# Stepwise mutation of a minibinder against a bacterial ABC transporter protein

The target was a bacterial multidrug ABC transporter ATP-binding protein.

Target sequence: MADAIRIDKLQKTFRLGFIPKTRPILKGISFSVREGEIFGYLGPNGAGKTTTIKCLLGLIHPDAGTIEIFGRSHLSPRSREPLGFLPENPYFYDYLTAREFLAFTADLFGLARKETGGRIARLLKLVGLERAADLPLRKFSRGMLQRAGLAQALINDPKLVILDEPLGGMDPLGRKEIRDIIVRFKDEGKTVFFTSHILQDIEMICDRVAIIVGGRIVKEGALRDLVSERVLFTEATVSGLFPDAFRGLAESVSVQGDRVLLRIFEESKVGEVLDLVRAHKGRLVSLSPRTETLEDIFVETVTRT

Starting binder sequence: DEFKKLSESQVDHMVWLLFKLLSNPPKRKNGLKNIEGPENKRILEFQLEVVRHQAKVQPEMKKSVAFVEKKLAQ

Predicted starting complex, target first:
Amino acid sequence: MADAIRIDKLQKTFRLGFIPKTRPILKGISFSVREGEIFGYLGPNGAGKTTTIKCLLGLIHPDAGTIEIFGRSHLSPRSREPLGFLPENPYFYDYLTAREFLAFTADLFGLARKETGGRIARLLKLVGLERAADLPLRKFSRGMLQRAGLAQALINDPKLVILDEPLGGMDPLGRKEIRDIIVRFKDEGKTVFFTSHILQDIEMICDRVAIIVGGRIVKEGALRDLVSERVLFTEATVSGLFPDAFRGLAESVSVQGDRVLLRIFEESKVGEVLDLVRAHKGRLVSLSPRTETLEDIFVETVTRT
Amino acid sequence: DEFKKLSESQVDHMVWLLFKLLSNPPKRKNGLKNIEGPENKRILEFQLEVVRHQAKVQPEMKKSVAFVEKKLAQ
Repeated sequence: MADAIRIDKLQKTFRLGFIPKTRPILKGISFSVREGEIFGYLGPNGAGKTTTIKCLLGLIHPDAGTIEIFGRSHLSPRSREPLGFLPENPYFYDYLTAREFLAFTADLFGLARKETGGRIARLLKLVGLERAADLPLRKFSRGMLQRAGLAQALINDPKLVILDEPLGGMDPLGRKEIRDIIVRFKDEGKTVFFTSHILQDIEMICDRVAIIVGGRIVKEGALRDLVSERVLFTEATVSGLFPDAFRGLAESVSVQGDRVLLRIFEESKVGEVLDLVRAHKGRLVSLSPRTETLEDIFVETVTRT
Repeated sequence: DEFKKLSESQVDHMVWLLFKLLSNPPKRKNGLKNIEGPENKRILEFQLEVVRHQAKVQPEMKKSVAFVEKKLAQ
């Protein structure tokens, strides 16, 4: 598969005019987005997510590194032709209806007038706003405004849709509705790049992910490869023995009532623990592997500075 | 005056929309001429005022704003 986005060693530092201090925001990030996938860009607020988007869109210029969009350098304004964009907080002219807002946006993109009406109707249906099409935007709920913004991001029939925190500030039903729309974008053959600081959003719909912390990419890859199958340790809960019996067999030993809780990092020592419990006529209450989650990776990386 | 109440994200949206207007050179050489109706012209003029103000208060956007203004003068 060809790359929709290719970023190599991208750097960006900000300088505030009144209080002159450099703020390195992007510290040489590299990653790629494959055509036709839903790609999640996960990180805490302030990690560089929006700055990355602004560089992609040409709103600000990187200090170093390169960006290619469908193989075309970001230095060419034509690289941005296949892009649609929804910012975290879009601006709406709230006296316009949704239909009028989309028509205005279509005019800005130079779309043919004969195609505009049909396209707007299709987009309103796609985002579930058919019945509200002629209602002023000032009467829209936050969820309706978000769906209007998604429709706006698609007005020029982009190949790549860039969404900045598209699920932010939404209740659970609203979040599901937006996730379902994003999946439909992929089903229509589009590439989606979206940012989030919420792991669950990434896990539910993304094909691949990159994690950004402190202006650096700390992980990148298929979601399945980052969160599955790695066993960190085995948790055992036993009774009938004192915790001192397990000295040297577990990385942590704690007591909860009449039970001893063990975290056993070496697989060979799991058998020794079980043998010891059996030999002392104790009881194994539970034995379960603890697998690494994306949250564990995220937390570990943040604590390492 | 009204543009002083806008969030950074809202301003980014407006600048992006102006970039899209200008990114197709054959059709957008004089992008304002393609905007029909007095309401659309008023909205576009408001967006241009926002962009001009942004150049004064956020140095990182000066190049982007200068690009927009240069293209609109053509």

Structures and outcomes alike were computed rather than measured, and reflect how a prediction model judged each variant's interface.

## 1. K63R

K63, in the binder's fourth helix, rested against target H61. Replacing it with arginine left the modelled interface essentially unchanged. R63 met the same histidine, so one long, positive side chain apparently served as well as the other. The starting design remained the running best.

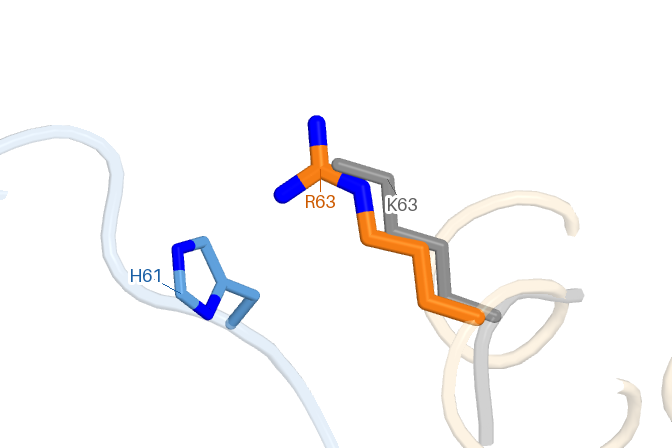
K63R beside target H61, with the old side chain in gray, the new one in orange and the target in blue. Throughout, dashed lines are the polar contacts of just the one model drawn; the text goes by what most predictions agree on, which may be fewer bonds.

## 2. L21M

The next candidate put methionine in place of L21, a first-helix residue that touched target L108. The modelled interface improved, and L21M was carried forward.

M21 reached both L108 and F109 of the target, suggesting that a longer, unbranched side chain fitted this hydrophobic patch better. Other contacts also shifted and may have contributed: binder H13 gained a hydrogen bond to target Q152, for example, although binder D12 and V15 lost touch with target L59.

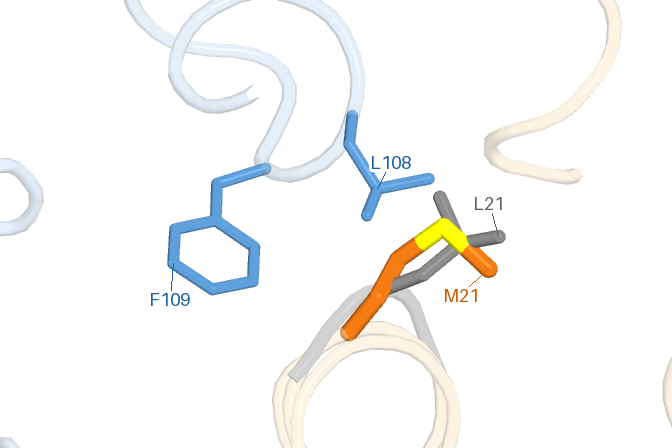
L21M with target L108 and F109.

## 3. E60K

Binder E60, in the fourth helix, lay against target F14 and hydrogen-bonded to the backbone of target R15. With lysine here, the modelled interface deteriorated, and the mutation was dropped.

K60 still touched F14, but it lacked the hydrogen bond and placed a positive charge near target K54. Repulsion and the missing bond could both have played a part.

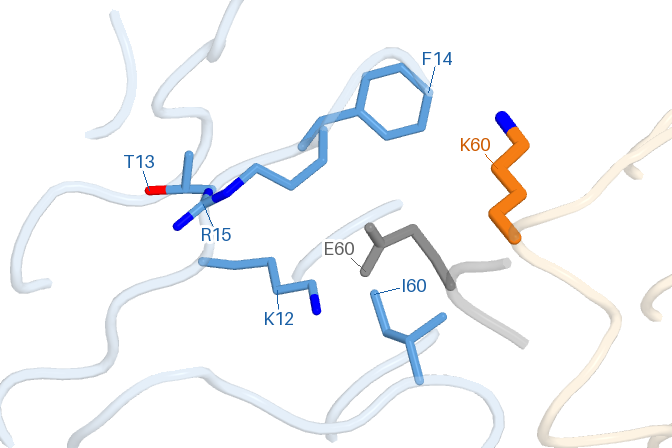
E60K with target K12, T13, F14, R15 and I60.

## 4. N24D

N24, in the loop after the binder's first helix, contacted target E81. Changing it to aspartate improved the modelled interface, so the running best now carried L21M and N24D.

The local contact did not explain this, since D24 put a negative charge close to the negative E81. However, neighbouring binder S23 gained a hydrogen bond to target R80, so the benefit may have been indirect.

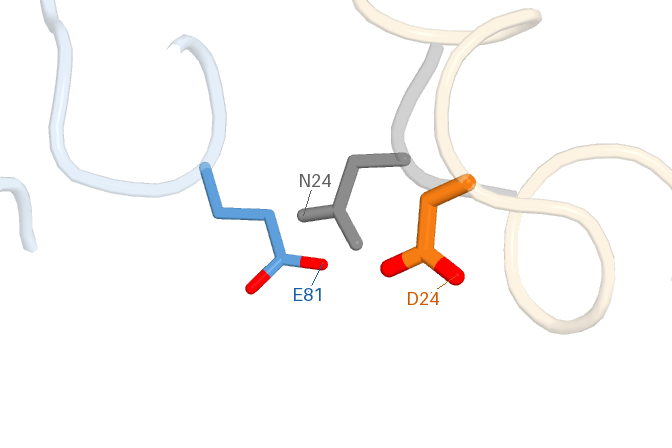
N24D next to target E81.

## 5. F46A

This candidate trimmed binder F46, whose ring reached from the third helix to target Y91, down to alanine. The modelled interface deteriorated sharply, and F46 was retained.

A46 made no consistent contact with the target, and the bond from binder S23 to target R80 was among the losses elsewhere. A methyl group was probably too small to replace the packing between two aromatic rings.

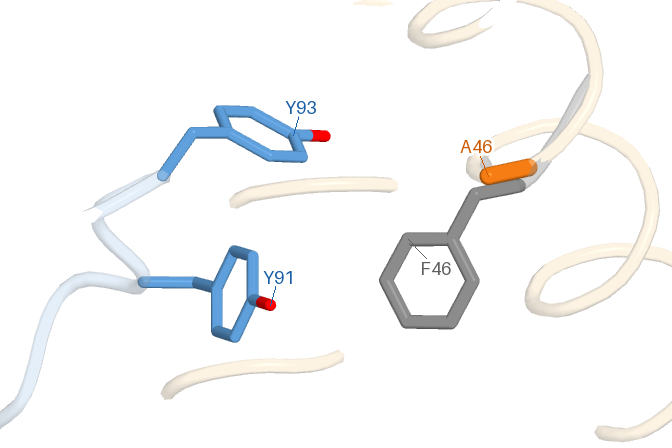
F46A with target Y91 and Y93.

## 6. N34V

Valine was tried in place of N34, in the binder's second helix. The asparagine sat against target D107, hydrogen-bonded to that residue's backbone, and used its own backbone to bond to target R113. The modelled interface deteriorated, leaving the running best as it was.

V34 only grazed target D107, L108 and G110, and both hydrogen bonds were gone. Valine's side chain cannot form such bonds, and its branching may also have disturbed the local backbone.

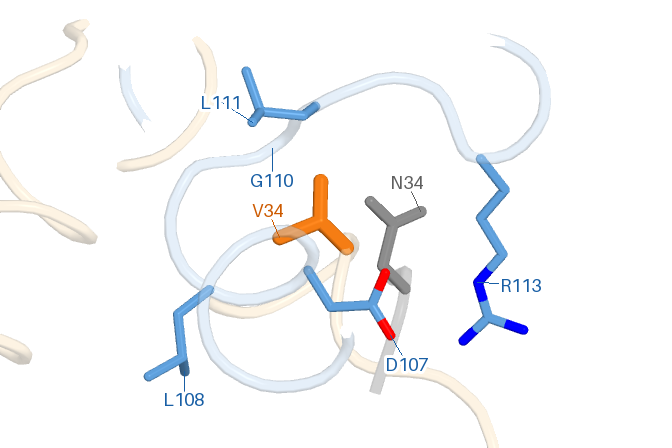
N34V among target D107, L108, G110, L111 and R113.

## 7. K20Q

From the first helix, binder K20 hydrogen-bonded to the backbone of target E81 and leaned on target F109. Substituting glutamine caused the modelled interface to deteriorate, so lysine stayed.

Q20 kept the F109 contact but lost the bond. Lysine's reach and charged tip likely let it lie along the ring while donating to a backbone carbonyl, which the shorter, neutral glutamine failed to do.

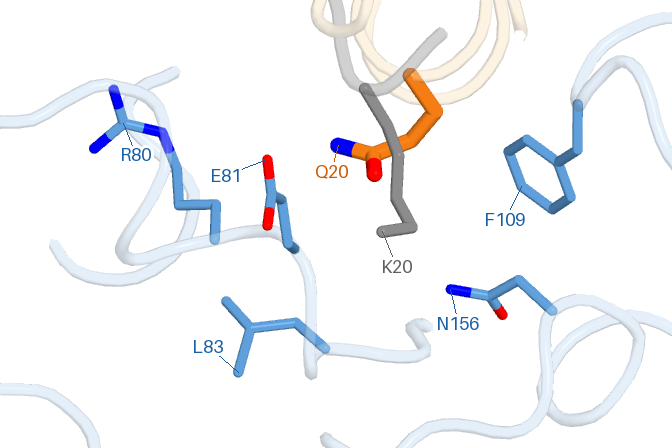
K20Q with target R80, E81, L83, F109 and N156.

## 8. Q10F

Binder Q10, early in the first helix, touched target N89 and Y91, and its backbone hydrogen-bonded to that of N89. Phenylalanine at this position brought a large deterioration in the modelled interface and was discarded.

F10 retained only the Y91 contact. Nearby, binder L6 lost touch with Y91, and binder S9 lost a bond to the backbone of target E88. The bulky ring may have kept this stretch from settling against the target loop.

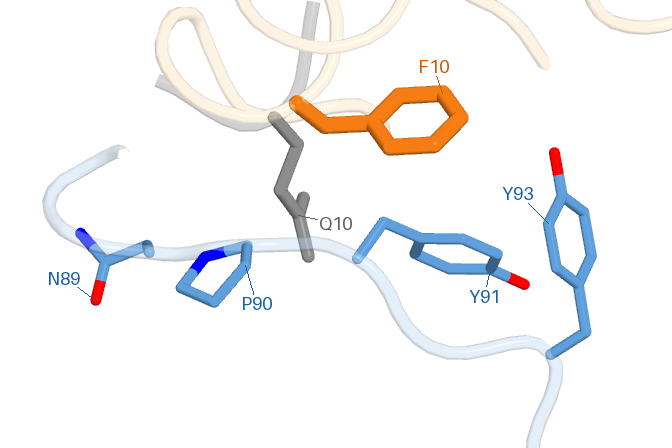
Q10F with target N89, P90, Y91 and Y93.

## 9. N34D

Binder N34, with its hydrogen bonds to target D107 and R113, was next changed to the similarly shaped aspartate. The modelled interface deteriorated, and the running best kept its asparagine.

D34 merely brushed D107, and new hydrogen bonds from binder R28 and E36 did not compensate. Like valine, aspartate has no side-chain donor for a backbone carbonyl, which could explain both results. Its charge may also have been unwelcome beside D107.

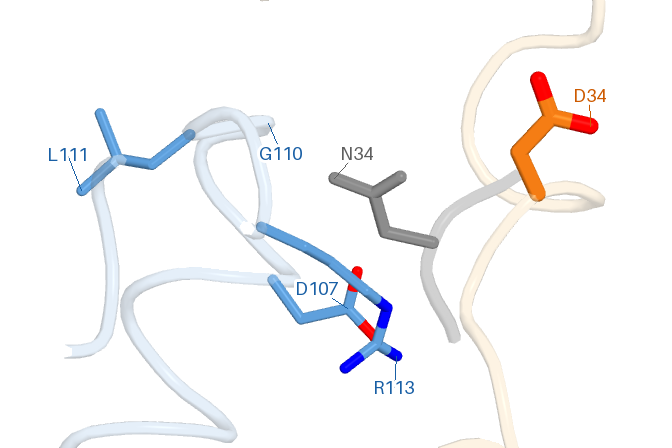
N34D with target D107, G110, L111 and R113.

## 10. E39Q

E39, in the binder's third helix, both touched and hydrogen-bonded to target Y95. When it became glutamine, the modelled interface held steady. Q39 stayed against Y95 without the bond, implying that neither the bond nor the charge mattered much. The mutation was not kept.

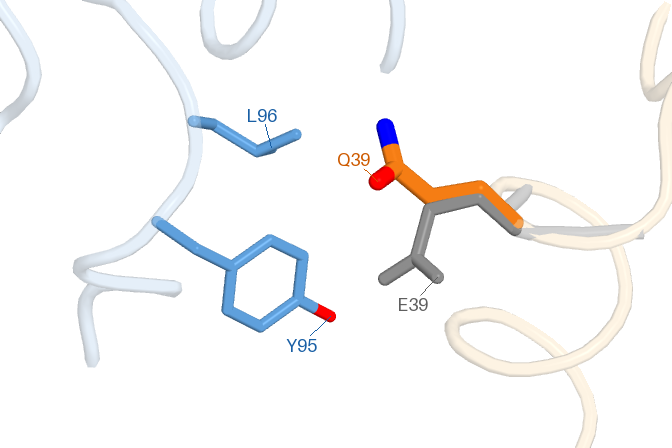
E39Q beside target Y95 and L96.

## 11. Q10M

This candidate placed methionine at binder Q10, the glutamine lying against target N89 and Y91. The modelled interface deteriorated, though less than with phenylalanine, and Q10 remained.

M10 preserved the backbone bond to N89 and the Y91 contact, but no longer nestled against N89. Both hydrophobic replacements lost that packing, as well as the distant bond from binder S23 to target R80. A polar amide seemed to suit the site better.

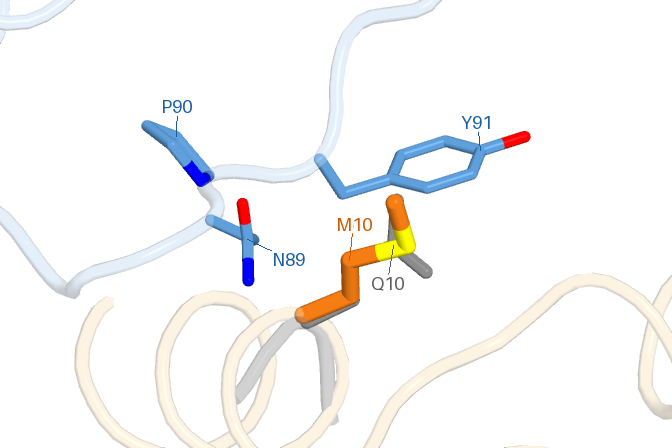
Q10M with target N89, P90 and Y91.

## 12. F19L

F19, in the binder's first helix, contacted target G58, L59 and R80. With leucine in its place the modelled interface improved, and F19L joined L21M and N24D in the running best.

L19 kept the same partners, while binder E8 gained contact with target K54, and binder D12 and V15 returned to target L59. The smaller side chain may have let the helix sit closer. Those same contacts also appeared with K20Q, however, so they did not guarantee an improvement.

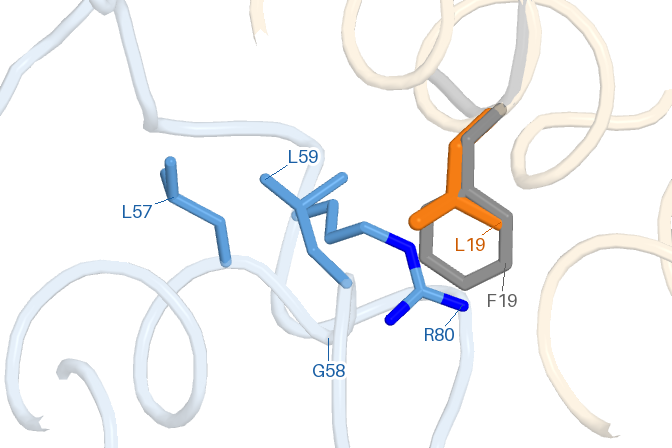
F19L with target L57, G58, L59 and R80.

## 13. I35W

Binder I35, in the loop before the third helix, was tucked against target F104, D107 and L108. Enlarging it to tryptophan made the modelled interface deteriorate, and isoleucine was retained.

W35 touched the same residues, but binder N40 lost contact with F104, and binder L19 with target G58. The large ring found no new partners and perhaps nudged other parts of the binder away.

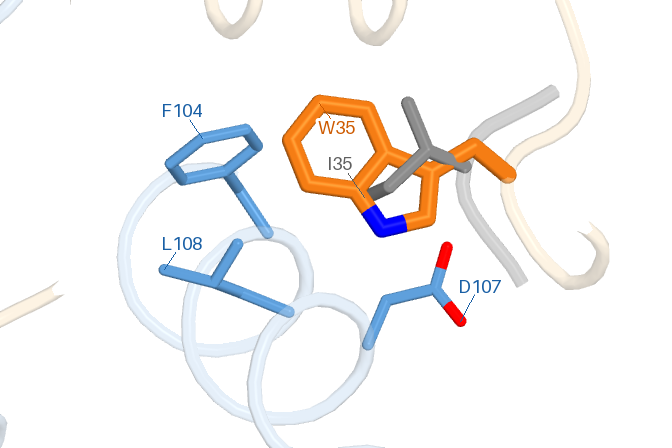
I35W with target F104, D107 and L108.

## 14. N30R

Arginine replaced N30, which sat in the binder's second helix against target G110. The modelled interface showed no clear change, so the running best stood.

R30 kept the contact and added a hydrogen bond to the G110 backbone. Meanwhile, binder L19 drew away from target G58 and R80, and binder M21 from target F109, so gains and losses may have cancelled.

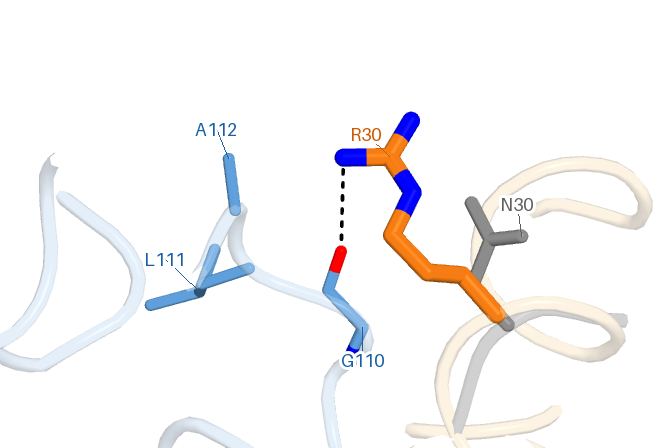
N30R with target G110, L111 and A112.

## The final design and what the target wants

The best design overall combined L21M, N24D and F19L, and its confidently modelled interface was greatly improved over the starting one.

Final binder sequence: DEFKKLSESQVDHMVWLLLKMLSDPPKRKNGLKNIEGPENKRILEFQLEVVRHQAKVQPEMKKSVAFVEKKLAQ

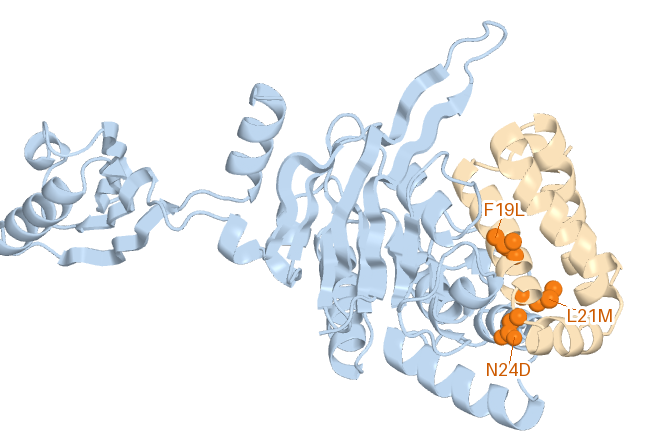
The final complex, with the target in pale blue, the binder in pale orange and the side chains changed by F19L, L21M and N24D as orange spheres.

The binder's first helix carried much of the predicted interface. Along it, the predictions favored glutamine at position 10 beside target N89, leucine over phenylalanine at 19, lysine at 20 reaching the target backbone, and methionine at 21 across target L108 and F109. Binder H13 and W16 also made extensive contacts but were never varied. Aspartate was preferred at 24, possibly through its effect on binder S23.

Farther along the binder, the predictions favored a hydrogen-bond-donating asparagine at 34, a moderately sized hydrophobic residue at 35, an aromatic ring at 46 against target Y91, and glutamate over lysine at 60. Positions 30, 39 and 63 tolerated the substitutions tried without benefit.

For predicted binding, the changes to avoid were hydrophobic replacements at 10, loss of the backbone-directed hydrogen bonds at 20 and 34, extra bulk at 35, removal of the ring at 46, and positive charge at 60.